# Reshaping a nanobody against a winged helix-turn-helix protein

The surface this nanobody covered ran along a helix bearing an exposed tryptophan, through the turn after it, and onto neighbouring strands and the end of the chain. It belonged to a winged helix-turn-helix domain-containing protein from Aminiphilus.

Target sequence: MEVSQVLSVETIGEAAGVVWSHLSENGRTTLTALHKAIPLPDRLVDTAVGWLAREKKIAFETEGRTTYLFLL

Starting nanobody: QVQLQESGGGLVQPGGSLRLSCSASGSIIDNYLAGWYRQALGKQRELVANISIKGNAYYIDSVKGRFTISRDNAKNMVYLQMNSLKPEDTAVYFCNAARPKPGSYFSVYDYWGQGTQVTVSS

The predicted pose of the binder on its target:
């Protein structure tokens, strides 16, 4: 991974690309699974998820107490 | 450029089946998230199903168990098998392919076909 761990518009955008690619390859997942699968700080992954949500590229689905996210 | 063409729509009675096909020019489907969306009259376009590069499928609850999405990367085809059709499935169905924008981390390119009408009427 070449994405810097410092929060910035650029690093959040790069992380959003990594998260998007992960979901496009693996399908629906949880935030916990994303944190484990993506070698970036959790806070950067979380901001990337927020970026994708704002861009309407993901949706969330709750089953029981588990929240899943998936690409639209 | 990517061009998508849907086929297989039509008029069918409730309980019937249709198979939608989506052909893509080039090798786009091999490397992209593929999906089917639908838009009923007076409603917003909604996801029906998508399928990851690895073949993992997601379905909305209203079609789960009745619809099956699949892809054939050698033929650049994406399919939607629709069984047990109901009047509420009536809509224009769109094929979608999504890929990351080259050199950008902020957005994705979405490619859409022109749509195929599915009408389920008694």
């Amino acid at each position: 991974m070449e994405v810097s761990q410092v929060l910035s518009v650029e690093t959040i955008g790069e992380a959003a690309g990594v998260v998007w690619s992960h979901l496009s390859e693996n399908g629906r997942t949880t935030l916990t699974a994303l944190h484990k699968a993506i070698p970036l700080p959790d806070r950067l992954v979380d901001t990337a998820v927020g970026w994708l949500a704002r861009e309407k590229k993901i949706a969330f689905e709750t089953e029981g107490r588990t929240t899943y996210l998936f690409l639209l | 450029q990517v061009q998508l063409q849907e086929s297989g729509g039509g008029l069918v009675q409730p309980g019937g089946s249709l198979r939608l096909s989506c052909s893509a020019s080039g090798s786009i489907i091999d490397n992209y998230l593929a999906g089917w969306y639908r838009q009923a009259l007076g409603k917003q376009r909604e996801l029906v199903a998508n399928i990851s590069i690895k073949g993992n499928a997601y379905y909305i609850d209203s079609v789960k168990g009745r619809f099956t999405i699949s892809r054939d990367n050698a033929k650049n085809m994406v399919y939607l098998q629709m069984n047990s059709l109901k009047p509420e499935d009536t809509a224009v169905y769109f094929c979608n392919a999504a890929r990351p924008k080259p050199g950008s981390y902020f957005s994705v390119y979405d490619y859409w076909g022109q749509g195929t009408q599915v009408t389920v009427s008694s």

Residues are numbered sequentially along each chain, not by an antibody scheme. All structures and binding outcomes here were computed, and none was measured. Each mutant was built on and compared with the current lead, the best design up to that point.

## 1. R99→A

Binder R99, in CDR3, only grazed target W20. Shortening it to alanine was predicted to be neutral. Alanine kept that faint contact, suggesting that the long, charged side chain had contributed little.

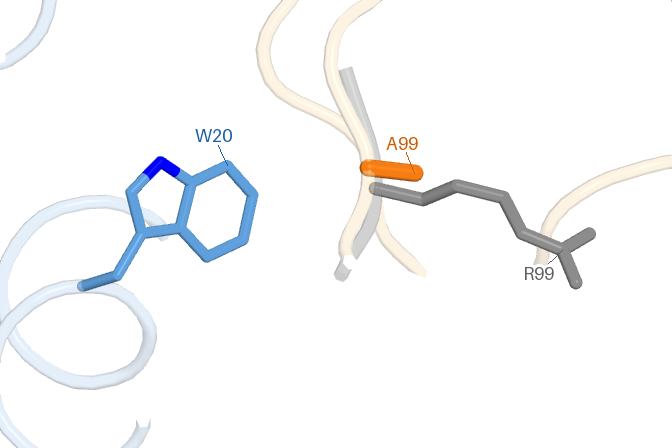
R99→A beside target W20, with the old side chain gray, the new one orange and target residues blue. Each close-up shows one of several predicted models, with close polar atoms joined by dashes; the text follows the consensus of the predictions, so the two can differ.

## 2. R99→L

The same arginine, at the edge of target W20, became leucine. Predicted affinity held steady. Leucine also just brushed the ring, so this position seemed poorly placed to exploit a hydrophobic side chain.

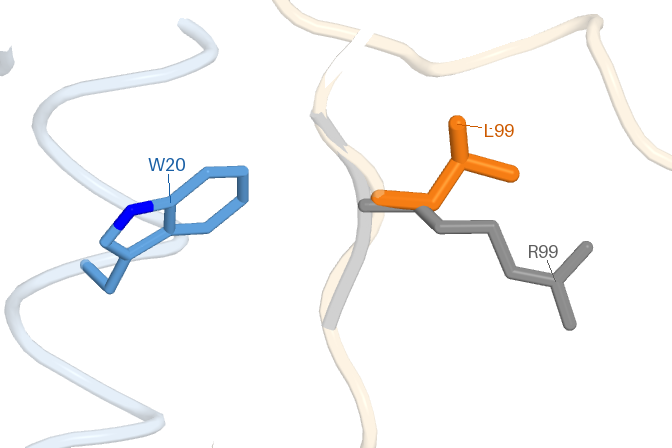
R99→L beside target W20.

## 3. A98→T

Binder A98, in CDR3, packed against target W20. The threonine mutant ranked about the same. It retained that packing, so a small branched side chain apparently fitted.

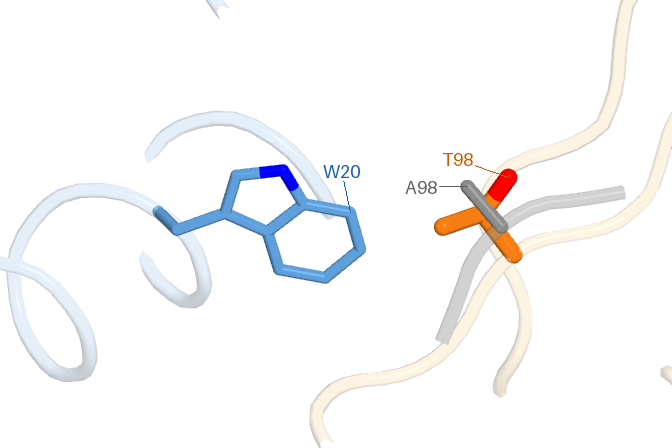
A98→T beside target W20.

## 4. S52→F and D110→Y

Binder S52, in CDR2, lay against target E25 and hydrogen-bonded to its backbone, while binder D110, in CDR3, formed a salt bridge with target K57. Making both aromatic was predicted to be deleterious. No reliable pose emerged. Phenylalanine may have crowded the turn while giving up a hydrogen bond, but the two substitutions could not be judged separately.

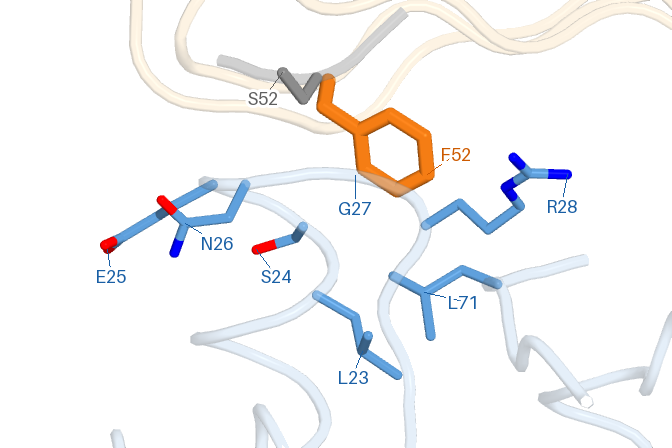
S52→F, overlaid on the lead's pose, with target L23 through R28 and L71.

## 5. L33→Q and S52→K

Binder L33, in CDR1, rested on target S24 and L71. It became glutamine, and S52, the binder's link to the target E25 backbone, became lysine. Predicted affinity fell sharply, and the model could not place the nanobody confidently. Added polarity at 33, added length at 52, or both could have been responsible.

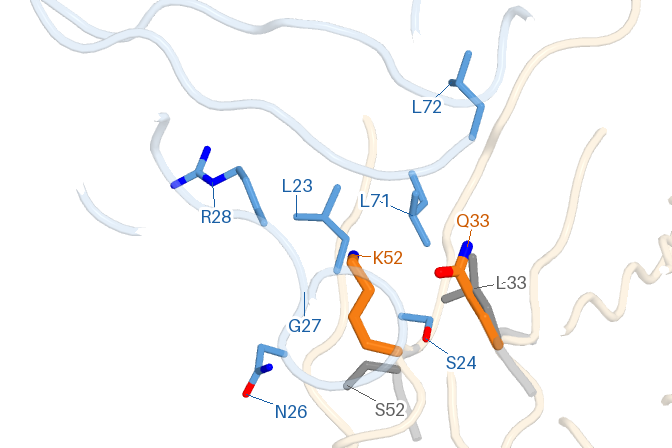
L33→Q and S52→K, overlaid on the lead's pose, near target S24, N26 and L71.

## 6. L33→E

Here the binder leucine against target S24 and L71 was changed alone, to glutamate. The mutant ranked far worse and had no dependable pose. Burying a carboxylate against a leucine would cost hydration with little in return, a likely explanation.

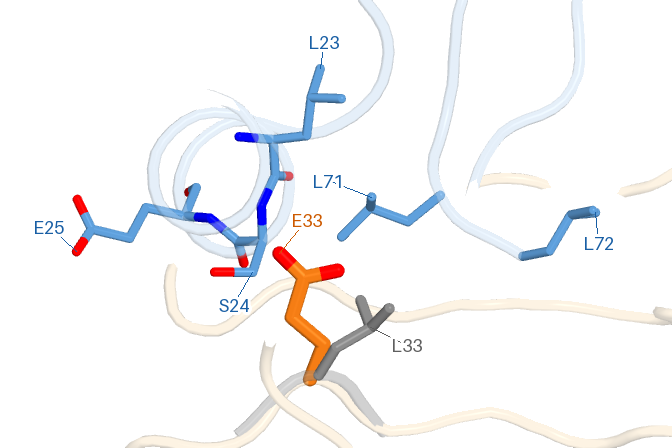
L33→E, overlaid on the lead's pose, near target S24, E25, L71 and L72.

## 7. N50→D

Binder N50, in CDR2, hydrogen-bonded to the backbone of target L71. Aspartate, though almost identical in shape, was predicted to be strongly deleterious, leaving the binding mode uncertain. Asparagine can donate a hydrogen bond to a backbone carbonyl, whereas aspartate ordinarily cannot, and its charge probably compounded the loss.

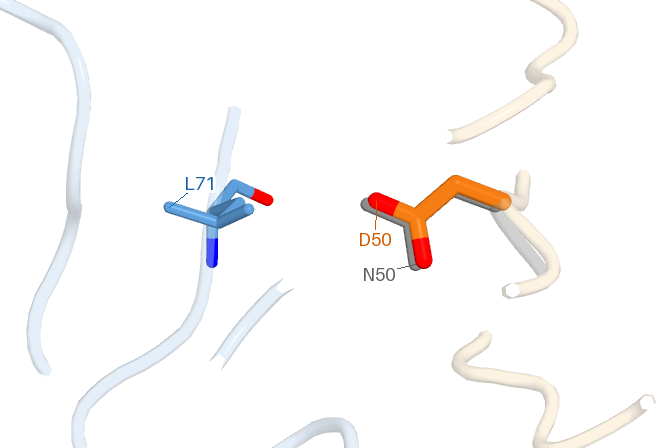
N50→D, overlaid on the lead's pose, beside target L71.

## 8. V108→G

Binder V108, in CDR3, packed on target W20 and K57. Removing its side chain left predicted affinity essentially unchanged. Glycine made no lasting contact, but binder Y37 gained packing on target L72 and binder P100 on target S21, which may have compensated.

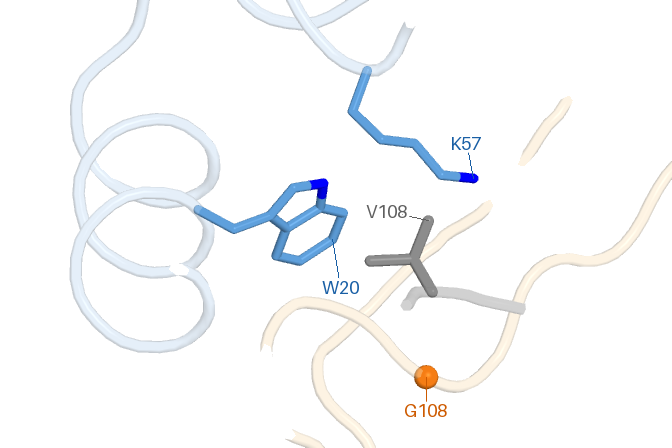
V108→G with target W20 and K57.

## 9. D30→S

Binder D30, in CDR1, had no persistent contact with the target. With serine there, predicted affinity rose greatly, and this mutant became the current lead.

Serine made no steady contact either. Elsewhere, binder Y37 gained packing on target L72, while binder F106 lost its packing on target W51 and the salt bridge from binder D110 to target K57 disappeared. These shifts did not explain the gain. Removing a negative charge may have suited a glutamate-rich surface, or altered how CDR1 settled.

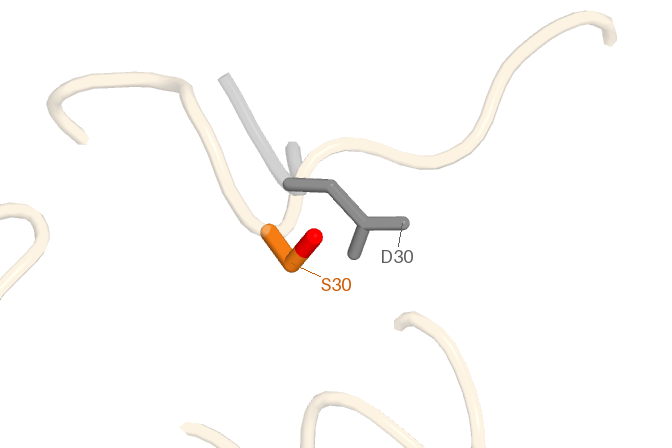
D30→S, with no target residue close enough to be drawn.

## 10. A98→L

In the new lead, binder A98 still lay against target W20. Leucine at this position ranked far worse. It also packed on the tryptophan, but packing was lost between binder Y37 and target L72, and between binder K54 and target N26. A site that had accepted threonine probably lacked room for leucine, which may have nudged the partners apart.

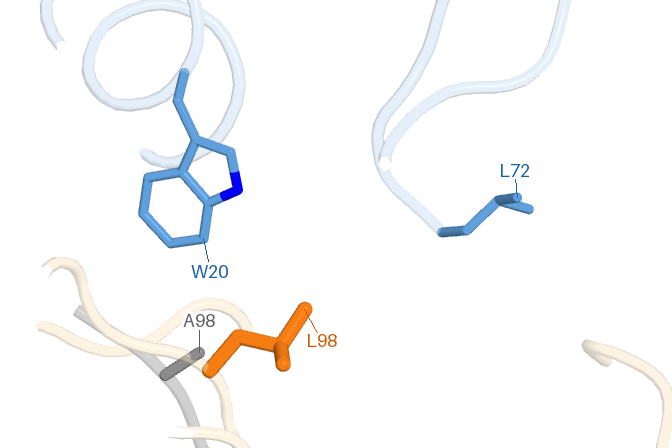
A98→L with target W20 and L72.

## 11. S104→R

Binder S104, in CDR3, shared a backbone-to-backbone hydrogen bond with target E14. Arginine was predicted to be neutral. It packed on target E10 instead, without forming a salt bridge, so one peripheral contact seemed simply to replace another.

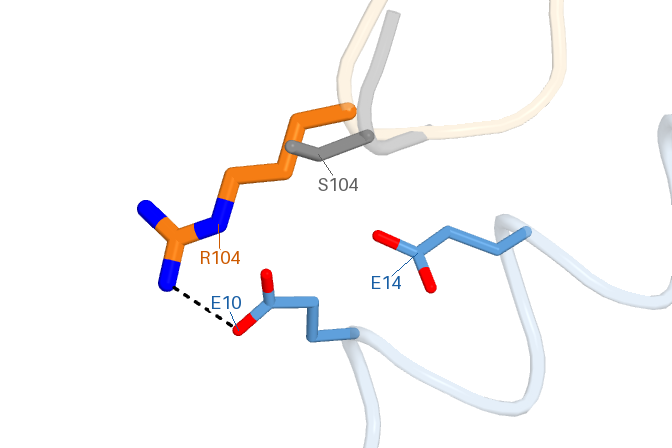
S104→R with target E10 and E14.

## 12. N56→L

Binder N56, in CDR2, hydrogen-bonded to the backbone of target N26. Predicted affinity fell when it became leucine. The new side chain packed on that residue, while binder S52 stopped doing so. Nonpolar contact was apparently a poor exchange for a hydrogen bond at this polar turn.

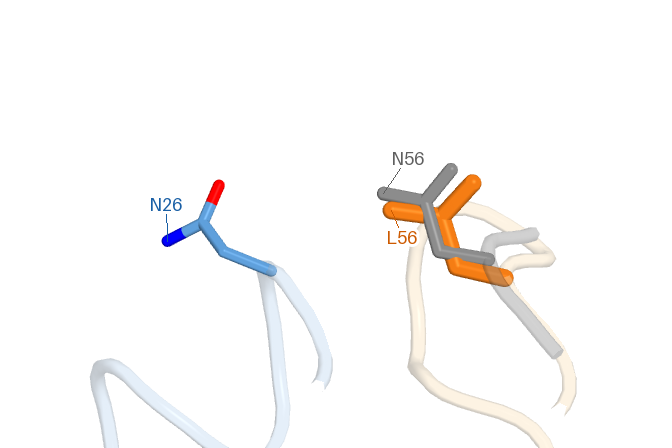
N56→L beside target N26.

## 13. Y105→N

Binder Y105, in CDR3, packed on target V9. The asparagine mutant ranked level with the lead. It made only a glancing contact with target W51, suggesting that the aromatic ring had been dispensable.

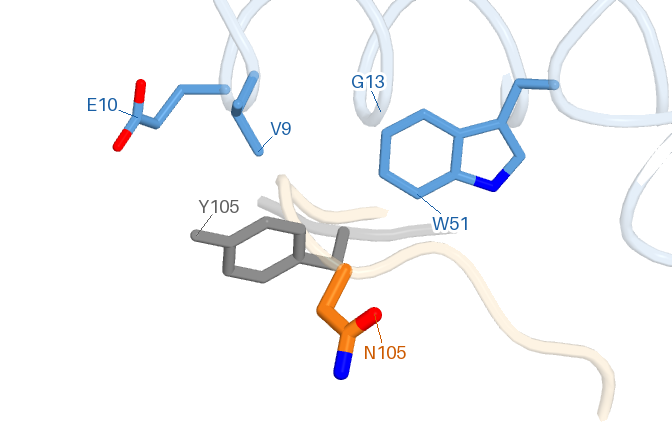
Y105→N with target V9, E10, G13 and W51.

## 14. L33→K and S52→T

In this lead, binder L33 touched target W20, S24 and L71, while binder S52 bonded to the target E25 backbone and packed on target N26. Lysine and threonine together were predicted to be highly deleterious.

Lysine still packed on target W20 and L71 and reached the backbone of target L72. Threonine lay against target S24 and E25 but lacked serine's hydrogen bond, and binder K54 lost its backbone bond to target E25 and its packing on target N26. A buried charge or a disturbed CDR2 could each account for the result.

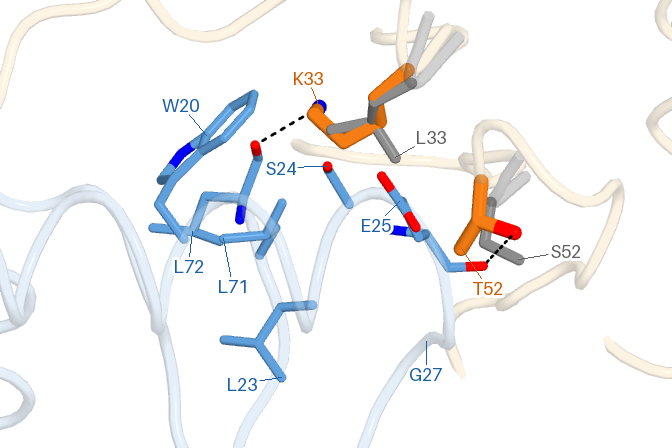
L33→K and S52→T near target W20, S24, E25, L71 and L72.

## 15. Y58→R

Binder Y58, in CDR2, packed on target E61 and F70 and hydrogen-bonded to the glutamate. The arginine mutant ranked worse. It formed a salt bridge with target E61 and still touched target F70. An exposed ion pair probably could not match a ring that supplied both broad packing and a hydrogen bond.

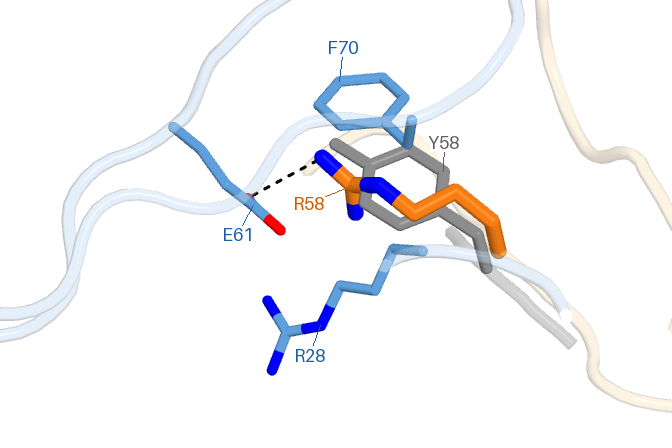
Y58→R with target R28, E61 and F70.

## 16. L33→I

Binder L33, nestled against target W20, S24 and L71, became its isomer isoleucine. The substitution was predicted to be beneficial and joined D30→S in the current lead. The contact partners stayed the same, so they did not explain the gain. Branching nearer the backbone may have improved the fit while keeping the site nonpolar.

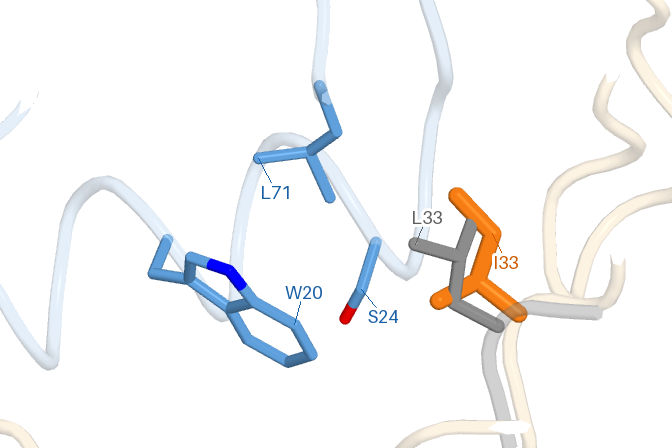
L33→I with target W20, S24 and L71.

## 17. P100→L and S104→R

In CDR3, binder P100 packed on target W20, while binder S104 by now had no steady contact. With leucine and arginine in their places, predicted affinity rose, and both were kept.

Leucine covered target G17 as well as W20, whereas arginine only skimmed target E10, G13 and E14. Glycine leaves open space on a helix that leucine could plausibly fill. Since S104→R alone had been neutral in an earlier lead, leucine was the likelier contributor, though it was never tested alone.

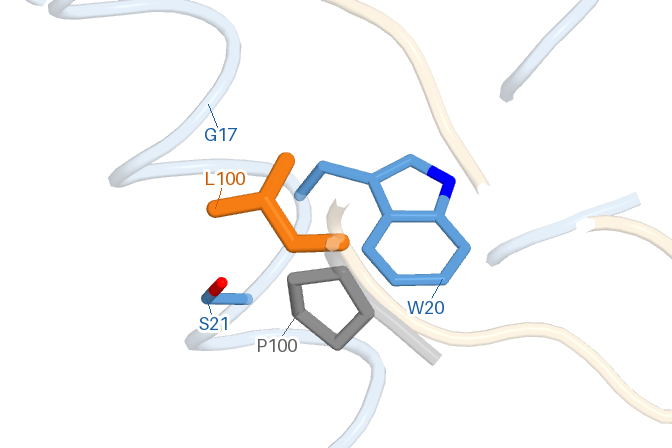
P100→L with target G17, W20 and S21.

## The resulting design

The best design overall carried D30→S, L33→I, P100→L and S104→R. It ranked far better than the start, with a confidently modelled interface.

Final nanobody: QVQLQESGGGLVQPGGSLRLSCSASGSIISNYIAGWYRQALGKQRELVANISIKGNAYYIDSVKGRFTISRDNAKNMVYLQMNSLKPEDTAVYFCNAARLKPGRYFSVYDYWGQGTQVTVSS

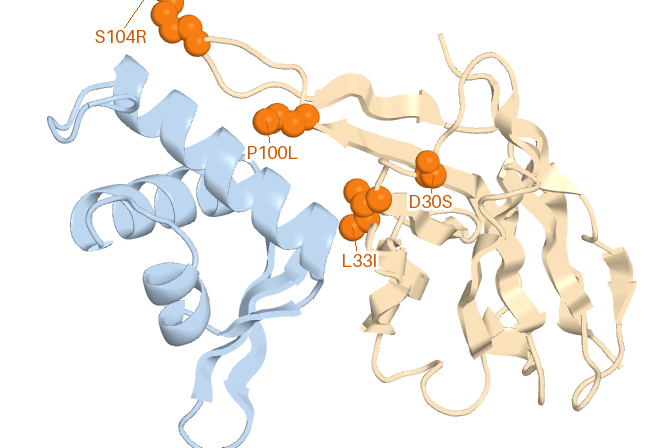
The final complex, with the target pale blue, the binder pale orange and the side chains that differ from the start as orange spheres.

## What this target wants from a binder

The predictions favored nonpolar side chains of the right size around target G17, W20 and L71: isoleucine at binder position 33, a small residue at 98 and probably leucine at 100. Glutamate at 33 and leucine at 98 were among the clearest things to avoid.

Along the target backbone from S24 to N26 and at L71, the models favored neutral hydrogen-bonding side chains, namely binder N50 and N56. Binder S52 also looked worth keeping, although it was only ever changed alongside another residue. Against target E61 and F70, tyrosine at binder position 58 was preferred to arginine, despite the latter's salt bridge.

Binder positions 99, 104, 105 and 108 tolerated the substitutions tried. Away from direct contact, serine at binder position 30 was strongly favored over aspartate, so the predictions also argue for avoiding that acidic residue just outside the interface.